# Nanobody substitutions against tail completion protein gp17

The target is tail completion protein gp17 from Mangrovicoccus.

Target sequence: MTPPERGLELQGLVIQRLAAALATAGVSPAGSAVPVSDHIPHIQGNQPRHHVRVDEFQYRQVSDARRKRWRHRFTVHVFERQMDGRSQAARLHALVFAALDDWEPHGSATALEVFEGYSAGADEAHAQHEILKFETIIGE

Starting nanobody, numbered sequentially along the chain: QVQLQESGGGLVQAGGSLRLSCAASGNTSSITYMGWYRQAPGKEREFVAGIVKRRTFYADSVKGRFTISRDNAKNTVYLQMNSLKPEDTAVYYCAALDSVTLEEYWGQGTQVTVSS

Here is the predicted structure of the unmutated complex.
């Protein structure tokens, strides 16, 4: 598979895994779903209190002349809207970390590694914005 | 399967301290996340603290007052609760997530009551 095809594969696997990890009763607020998407969702009317976005997929060759290996990176964003004052951002940060850190997406990829994580803080639309950046090396 | 058992709850005056414990038993080899949640009567269950490997996470309302830690040899996670306030009164639940299956496990809960 080409690096762009591997990037799309990785994106699908990451979204599926995060959706599964955040769908369990212990990680979602009662009566609330936490959407996971690769874009900013267009939601008419009531927007979710929390959402997770996976974007900024990129790849760079790290192979030598004998082997083709590619470092793939992406960013996970956790957003919490300013609705009721009670923050869940730290919980979602911990669960995203638990779901993805040291996880092998498939047999040709190394285990995911967090290489950067921080809080972007509050803005007008969101009380909290947590950022985690992951990398894996994919070869065949 | 995994079973979680909390202990250490009780009644304490405001400003006091308690230490909660959660022991995990059974097939715990893939349990990388453990955390504490709490639920006051008539309110949603809320996150308190979590630990993944050596990285800790806290709700803003407890930062600086509560400390989560883990004893890997005993498969036990602890919550040290200092400077307790009446608003910390809740049933405290231990939770764990299996990182391979993504199955969730919960303890039965332990009551913490902080009197003014």

All structures and binding effects here are computed predictions, with no experimental measurement behind them.

## Trial 1

The nanobody's Thr32 (CDR1), which grazes target Ala98, changes to Val, and Arg55 (CDR2), which rests against target Phe97, changes to Tyr. The pair comes out far behind the starting sequence in the prediction. No reliable binding pose emerges, so the contacts cannot explain the loss.

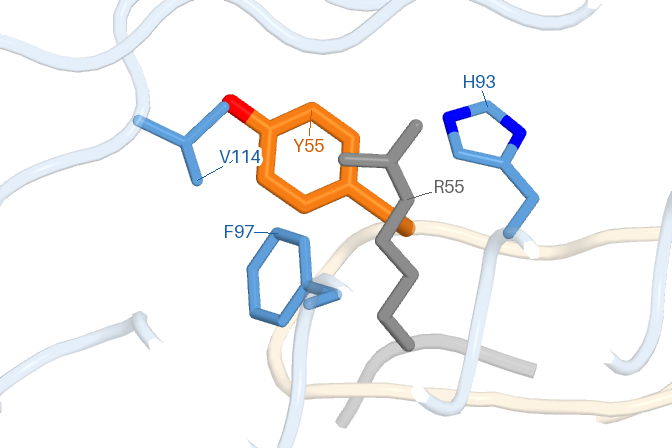
Arg55 to Tyr near target His93, Phe97 and Val114, with the old side chain gray, the new one orange and target residues blue. Here and below, any dashes link polar atoms that lie close in one sampled model; a bond that most other predictions lack is treated as absent in the text.

## Trial 2

Thr32 to Val is now paired with Ser99 to Gly in CDR3, where the backbone hydrogen-bonds to target Arg17. This is predicted to improve binding, and the variant becomes the parent sequence.

Val32 sits snugly against target Ala98, plausibly because a methyl suits alanine better than threonine's hydroxyl does. Gly99 keeps the hydrogen bond, which needs no side chain. Neither earns sole credit, but Tyr55 now looks the likelier problem in trial 1.

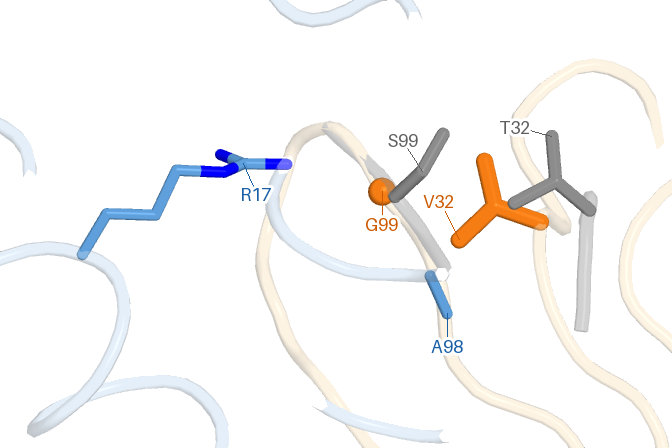
Ser99 to Gly and Thr32 to Val, with target Arg17 and Ala98.

## Trial 3

This trial combines Val52 to Leu, Phe57 to Leu and Leu102 to Met. In CDR2, Val52 touches target Phe97 and Ala98, while Phe57 covers target His93, Ala94 and Phe97. In CDR3, Leu102 lies against target Arg17, Ala20 and Ala21, and makes a backbone hydrogen bond with target Thr24.

The calculation strongly disfavors the set and leaves its placement uncertain. All three side chains remain hydrophobic, so shape may matter here.

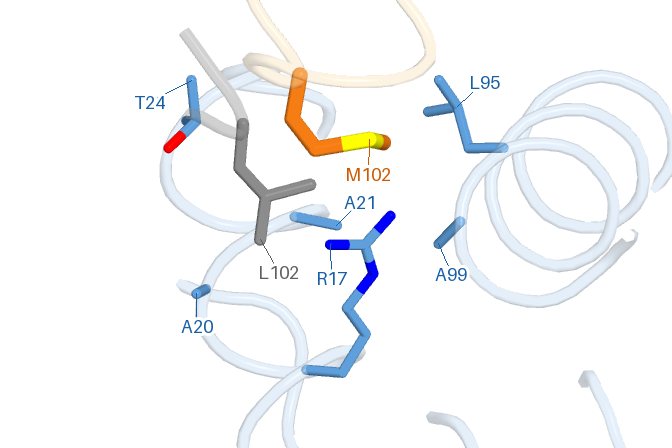
Leu102 to Met beside target Arg17, Ala20, Ala21 and Thr24.

## Trial 4

Arg55, against target Phe97, becomes Leu, and Leu102, along the target's Arg17 helix, becomes Pro. The predicted effect is strongly negative, with no dependable pose. Proline restricts the backbone and lacks an amide hydrogen, which could disturb CDR3, although Leu55 may also contribute.

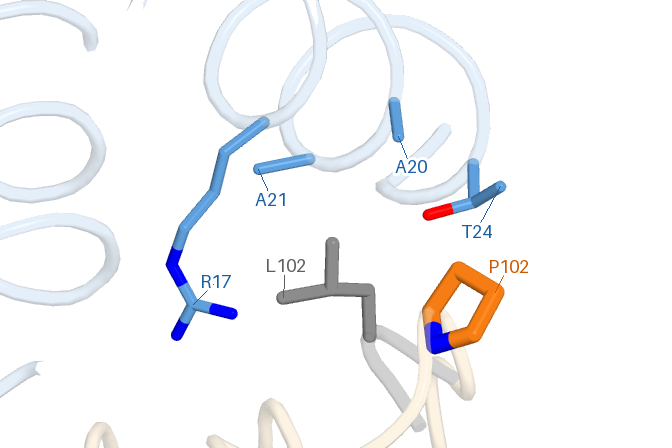
Leu102 to Pro, overlaid on the parent's pose, with target Arg17, Ala20, Ala21 and Thr24.

## Trial 5

Arg55 to Tyr returns alongside Glu104 to Val. This CDR3 glutamate touches target Ala25 and hydrogen-bonds to the backbone of target Gly26. The variant is predicted to bind much worse, and its pose is unresolved. Valine's side chain cannot make that bond, but Tyr55 is already suspect.

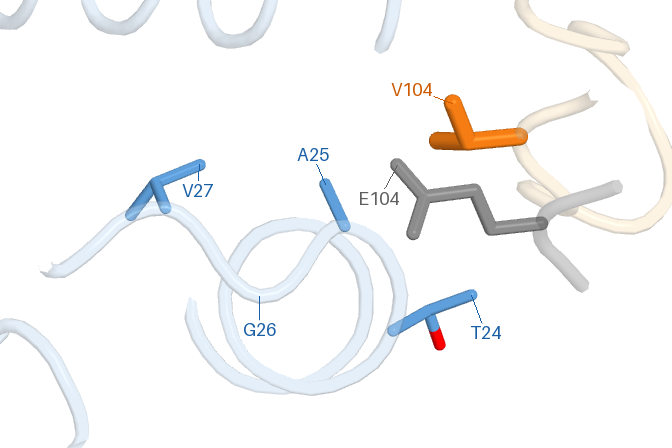
Glu104 to Val beside target Thr24, Ala25, Gly26 and Val27.

## Trial 6

Leu97 in CDR3, which has no stable target contact, changes to Thr, and Leu102, against target Arg17, Ala20 and Ala21, changes to Ile. Together they fall far behind in the prediction, without a credible complex. Both new residues branch close to the backbone and might reshape the loop.

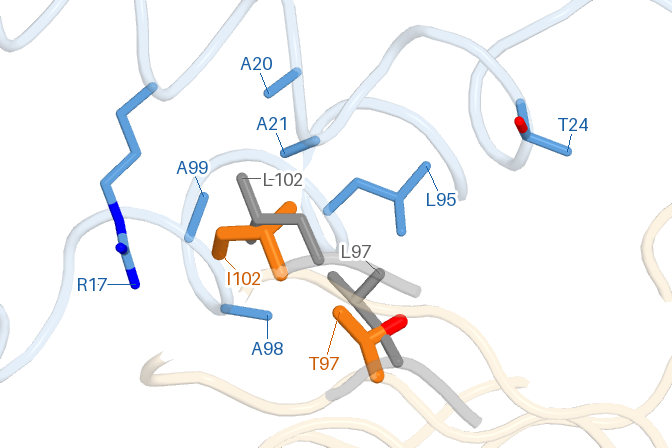
Leu102 to Ile and Leu97 to Thr, with target Arg17, Ala20, Ala21, Leu95 and Ala98.

## Trial 7

Tyr33 in CDR1, touching target Leu95, becomes Trp. Lys53 in CDR2, salt-bridged to target Asp101 and Asp102, becomes Arg. The pair is predicted to impair binding severely.

Trp33 reaches target Leu95 and Ala98, but Arg53 only brushes the aspartates. The lost salt bridges may explain the result, though the bulkier ring could also fit poorly. Keeping a charge does not guarantee keeping its interactions.

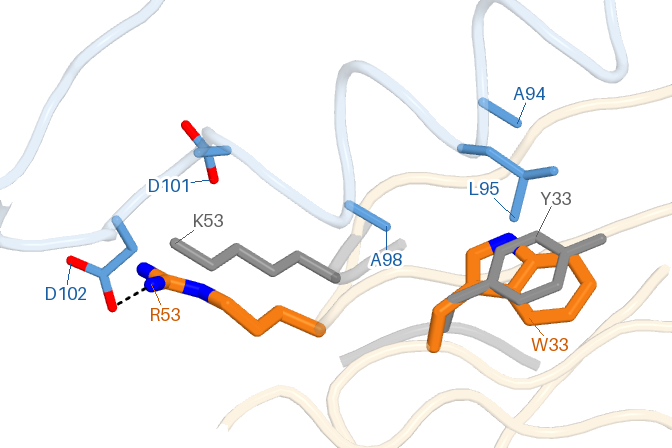
Tyr33 to Trp and Lys53 to Arg, with target Leu95, Ala98, Asp101 and Asp102.

## Trial 8

The substitutions are Val52 to Thr, Tyr58 to Arg and Glu104 to Gln. Val52 contacts target Phe97 and Ala98, Tyr58 in CDR2 skims target Ala90, and Glu104 meets target Ala25 and Gly26. The calculation favors this combination, which becomes the parent sequence.

Thr52, similar in shape to valine, keeps the same partners, and Arg58 stays peripheral. Gln104 still touches target Ala25 and now hydrogen-bonds to its backbone. Elsewhere, the nanobody's Arg54 gains a salt bridge to target Asp101 as Lys53 loses that one, and Leu102 loses its bond to target Thr24. The added positive charge may suit the target's aspartates, but no substitution is isolated.

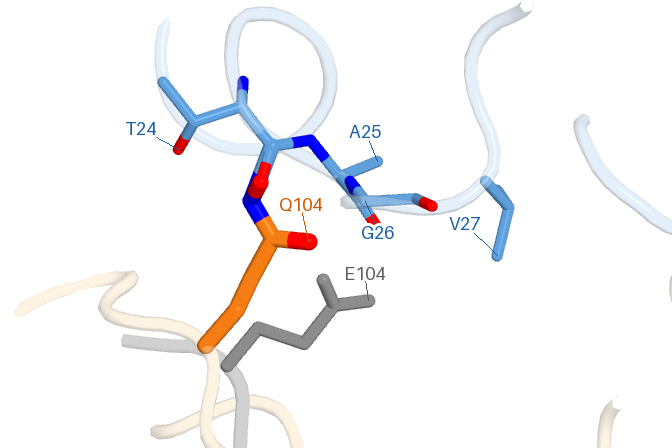
Glu104 to Gln beside target Thr24, Ala25, Gly26 and Val27.

## Trial 9

In CDR2, Arg54, which bridges target Asp101 and Asp102, changes to Lys, and Arg55, on target Phe97, changes to Val. Binding is predicted to be much worse.

Lys54 keeps the bridge to target Asp101 and touches Phe97, but loses Asp102. Val55 makes no lasting target contact. Arginine's reach and broad charged tip probably help at these positions.

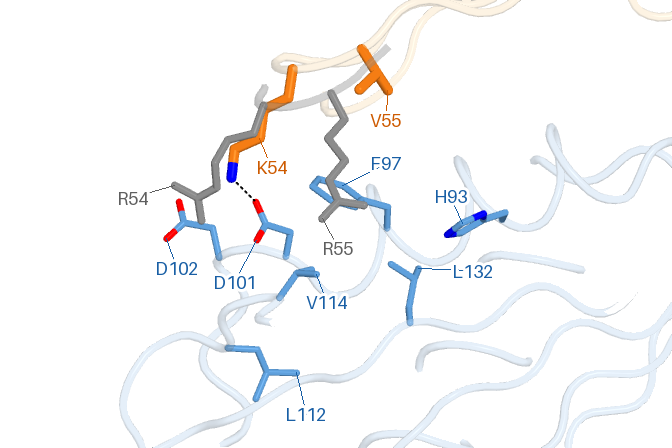
Arg54 to Lys and Arg55 to Val, with target Phe97, Asp101 and Asp102.

## Trial 10

Tyr33, now against target Leu95 and Ala98, becomes Asp, while Arg58, at the edge of target Ala90, becomes Thr. The calculation heavily disfavors the pair and settles on no pose. Aspartate would put a charge against a nonpolar patch, a plausible cost.

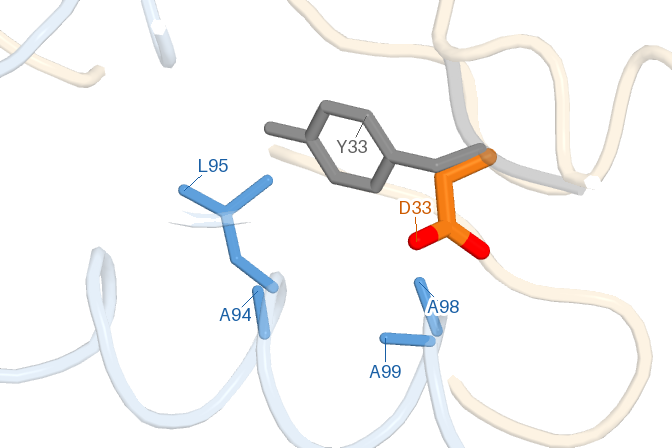
Tyr33 to Asp, overlaid on the parent's pose, with target Ala94, Leu95 and Ala98.

## Trial 11

Tyr33, on that same patch, changes to Arg, and Leu97, lightly touching target Ala21, changes to Met. The predicted effect is large and negative, and the binding mode is uncertain. Positive charge may suit the patch no better than negative charge.

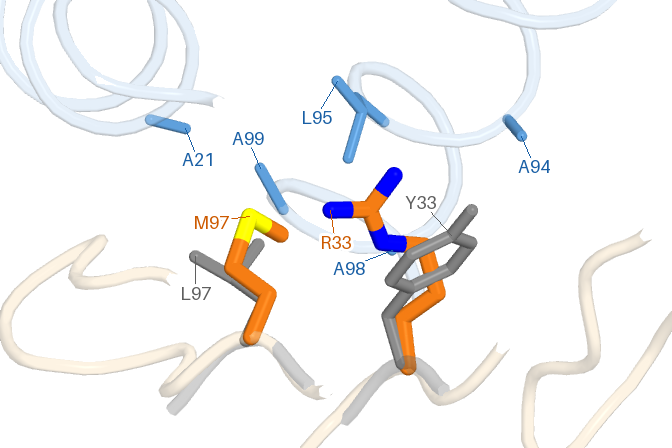
Tyr33 to Arg and Leu97 to Met, overlaid on the parent's pose, with target Ala21, Leu95 and Ala98.

## Trial 12

Tyr33 to Asp, facing target Leu95 and Ala98, is joined by Gly99 to Val, where the backbone bonds to target Arg17. This variant comes out far behind in the prediction, lacking a trustworthy pose. Asp33 is shared with trial 10, so whether Val99 adds any harm is unclear.

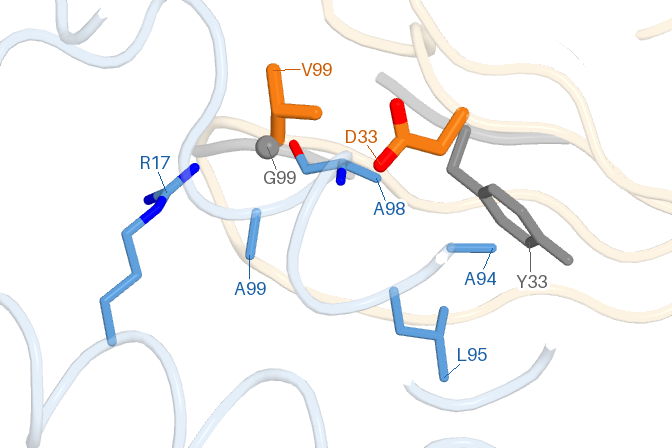
Tyr33 to Asp and Gly99 to Val, overlaid on the parent's pose, with target Arg17, Leu95 and Ala98.

## Trial 13

Tyr33, against target Leu95 and Ala98, becomes Arg, and Arg55, against target Phe97, becomes Trp. The pair is predicted to impair binding greatly, and no clear arrangement results. Although tryptophan could stack with phenylalanine in principle, nothing here suggests that it offsets the loss of Tyr33.

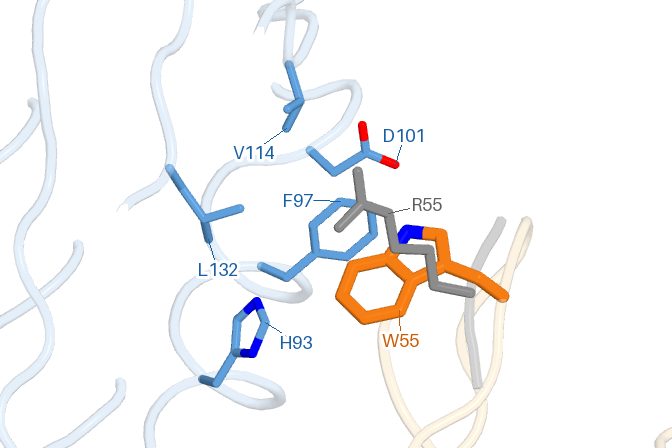
Arg55 to Trp, overlaid on the parent's pose, with target His93, Phe97 and Asp101.

## Trial 14

This trial brings Val32 to Met, Arg55 to Gln and Gln104 to Val. The old residues contact target Ala98, Phe97 and Ala25, respectively. The variant is predicted to bind far worse and cannot be placed reliably. Extra length at 32, lost charge at 55 or lost hydrogen bonding at 104 could each contribute.

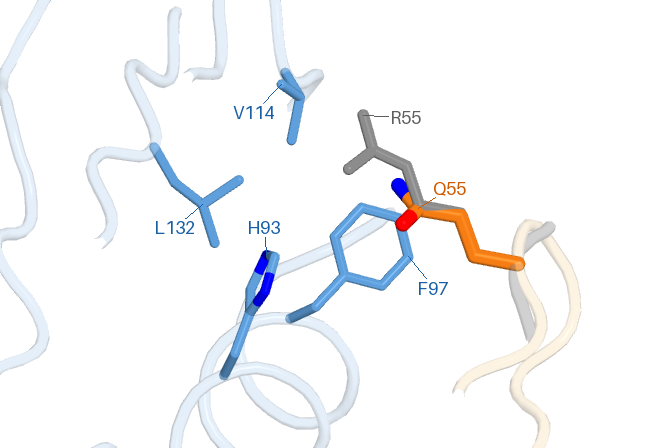
Arg55 to Gln, overlaid on the parent's pose, with target His93, Phe97 and Val114.

## Trial 15

Val32, against target Ala98, becomes Ile. Arg58, near target Ala90, reverts to Tyr, and Gly99, bonded to target Arg17, reverts to Ser. The set is strongly disfavored by the calculation, with its pose in doubt. Isoleucine may crowd the contact, or the reversions may undo earlier gains.

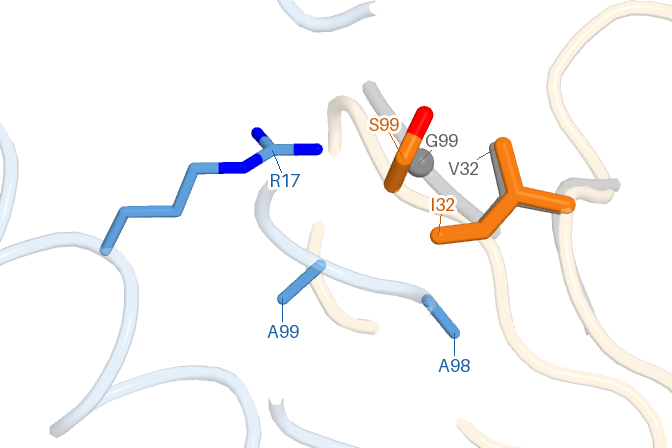
Val32 to Ile and Gly99 to Ser, overlaid on the parent's pose, with target Arg17, Ala98 and Ala99.

## Trial 16

Arg55 changes to Lys, Phe57 to Leu and Gly99 to Asp. Arg55 and Phe57 share target Phe97, Phe57 also covers target His93 and Ala94, and Gly99 bonds to target Arg17. The predicted effect is sharply negative, with no convincing complex. Lysine and leucine both lack the flat groups they replace, which may matter beside the target's rings, though Asp99 could also be responsible.

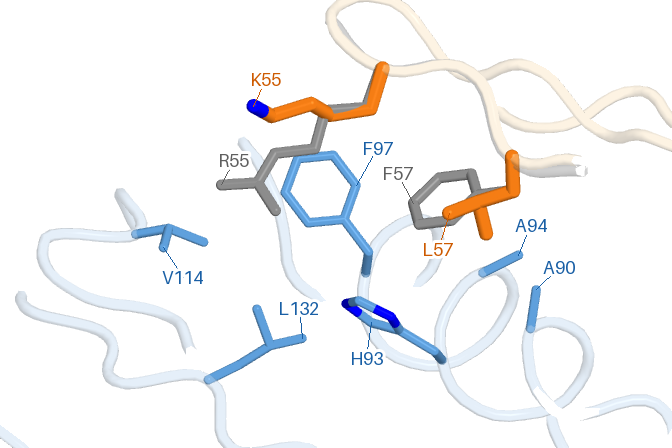
Phe57 to Leu and Arg55 to Lys, overlaid on the parent's pose, with target His93, Ala94 and Phe97.

## The best design and what the target favors

The best design comes from trial 8 and carries Thr32 to Val, Val52 to Thr, Tyr58 to Arg, Ser99 to Gly and Glu104 to Gln. It is predicted to bind far better than the starting nanobody, with moderate confidence in the modelled interface.

Final sequence: QVQLQESGGGLVQAGGSLRLSCAASGNTSSIVYMGWYRQAPGKEREFVAGITKRRTFRADSVKGRFTISRDNAKNTVYLQMNSLKPEDTAVYYCAALDGVTLEQYWGQGTQVTVSS

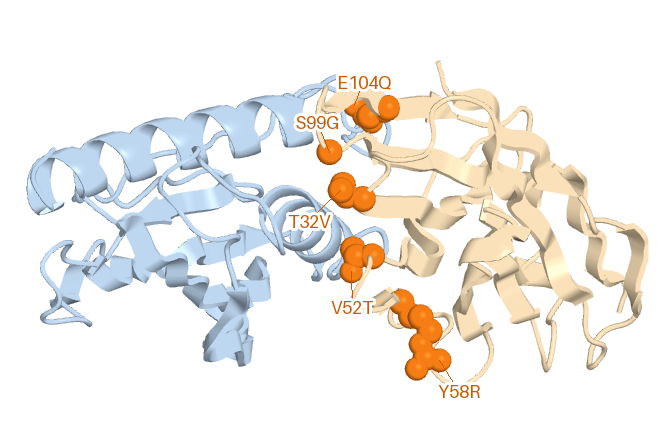
The final complex, with the target pale blue, the nanobody pale orange and side chains that differ from the start shown as orange spheres.

Substitutions always came in groups, so preferences at single positions are inferences. Along the target helix from Ala90 to Ala98, the predictions favor the nanobody's aromatic Tyr33, Phe47 and Phe57, compact branched Val32 and Thr52, and Arg55 against target Phe97. The target's Asp101 and Asp102 call for positive partners, supplied by Lys53 and Arg54.

In CDR3, the predictions favor small Gly99, whose backbone bonds to target Arg17, Leu102 against target Arg17 and Ala20, and polar Gln104 at the backbone of target Ala25. Framework Trp106 adds a nonpolar contact with target Val27.

The predictions argue against charge at nanobody position 33, larger side chains at 32 and 99, and replacing Arg55, Phe57 or Leu102. Even exchanges between lysine and arginine at positions 53 to 55 appear only in variants predicted to bind much worse.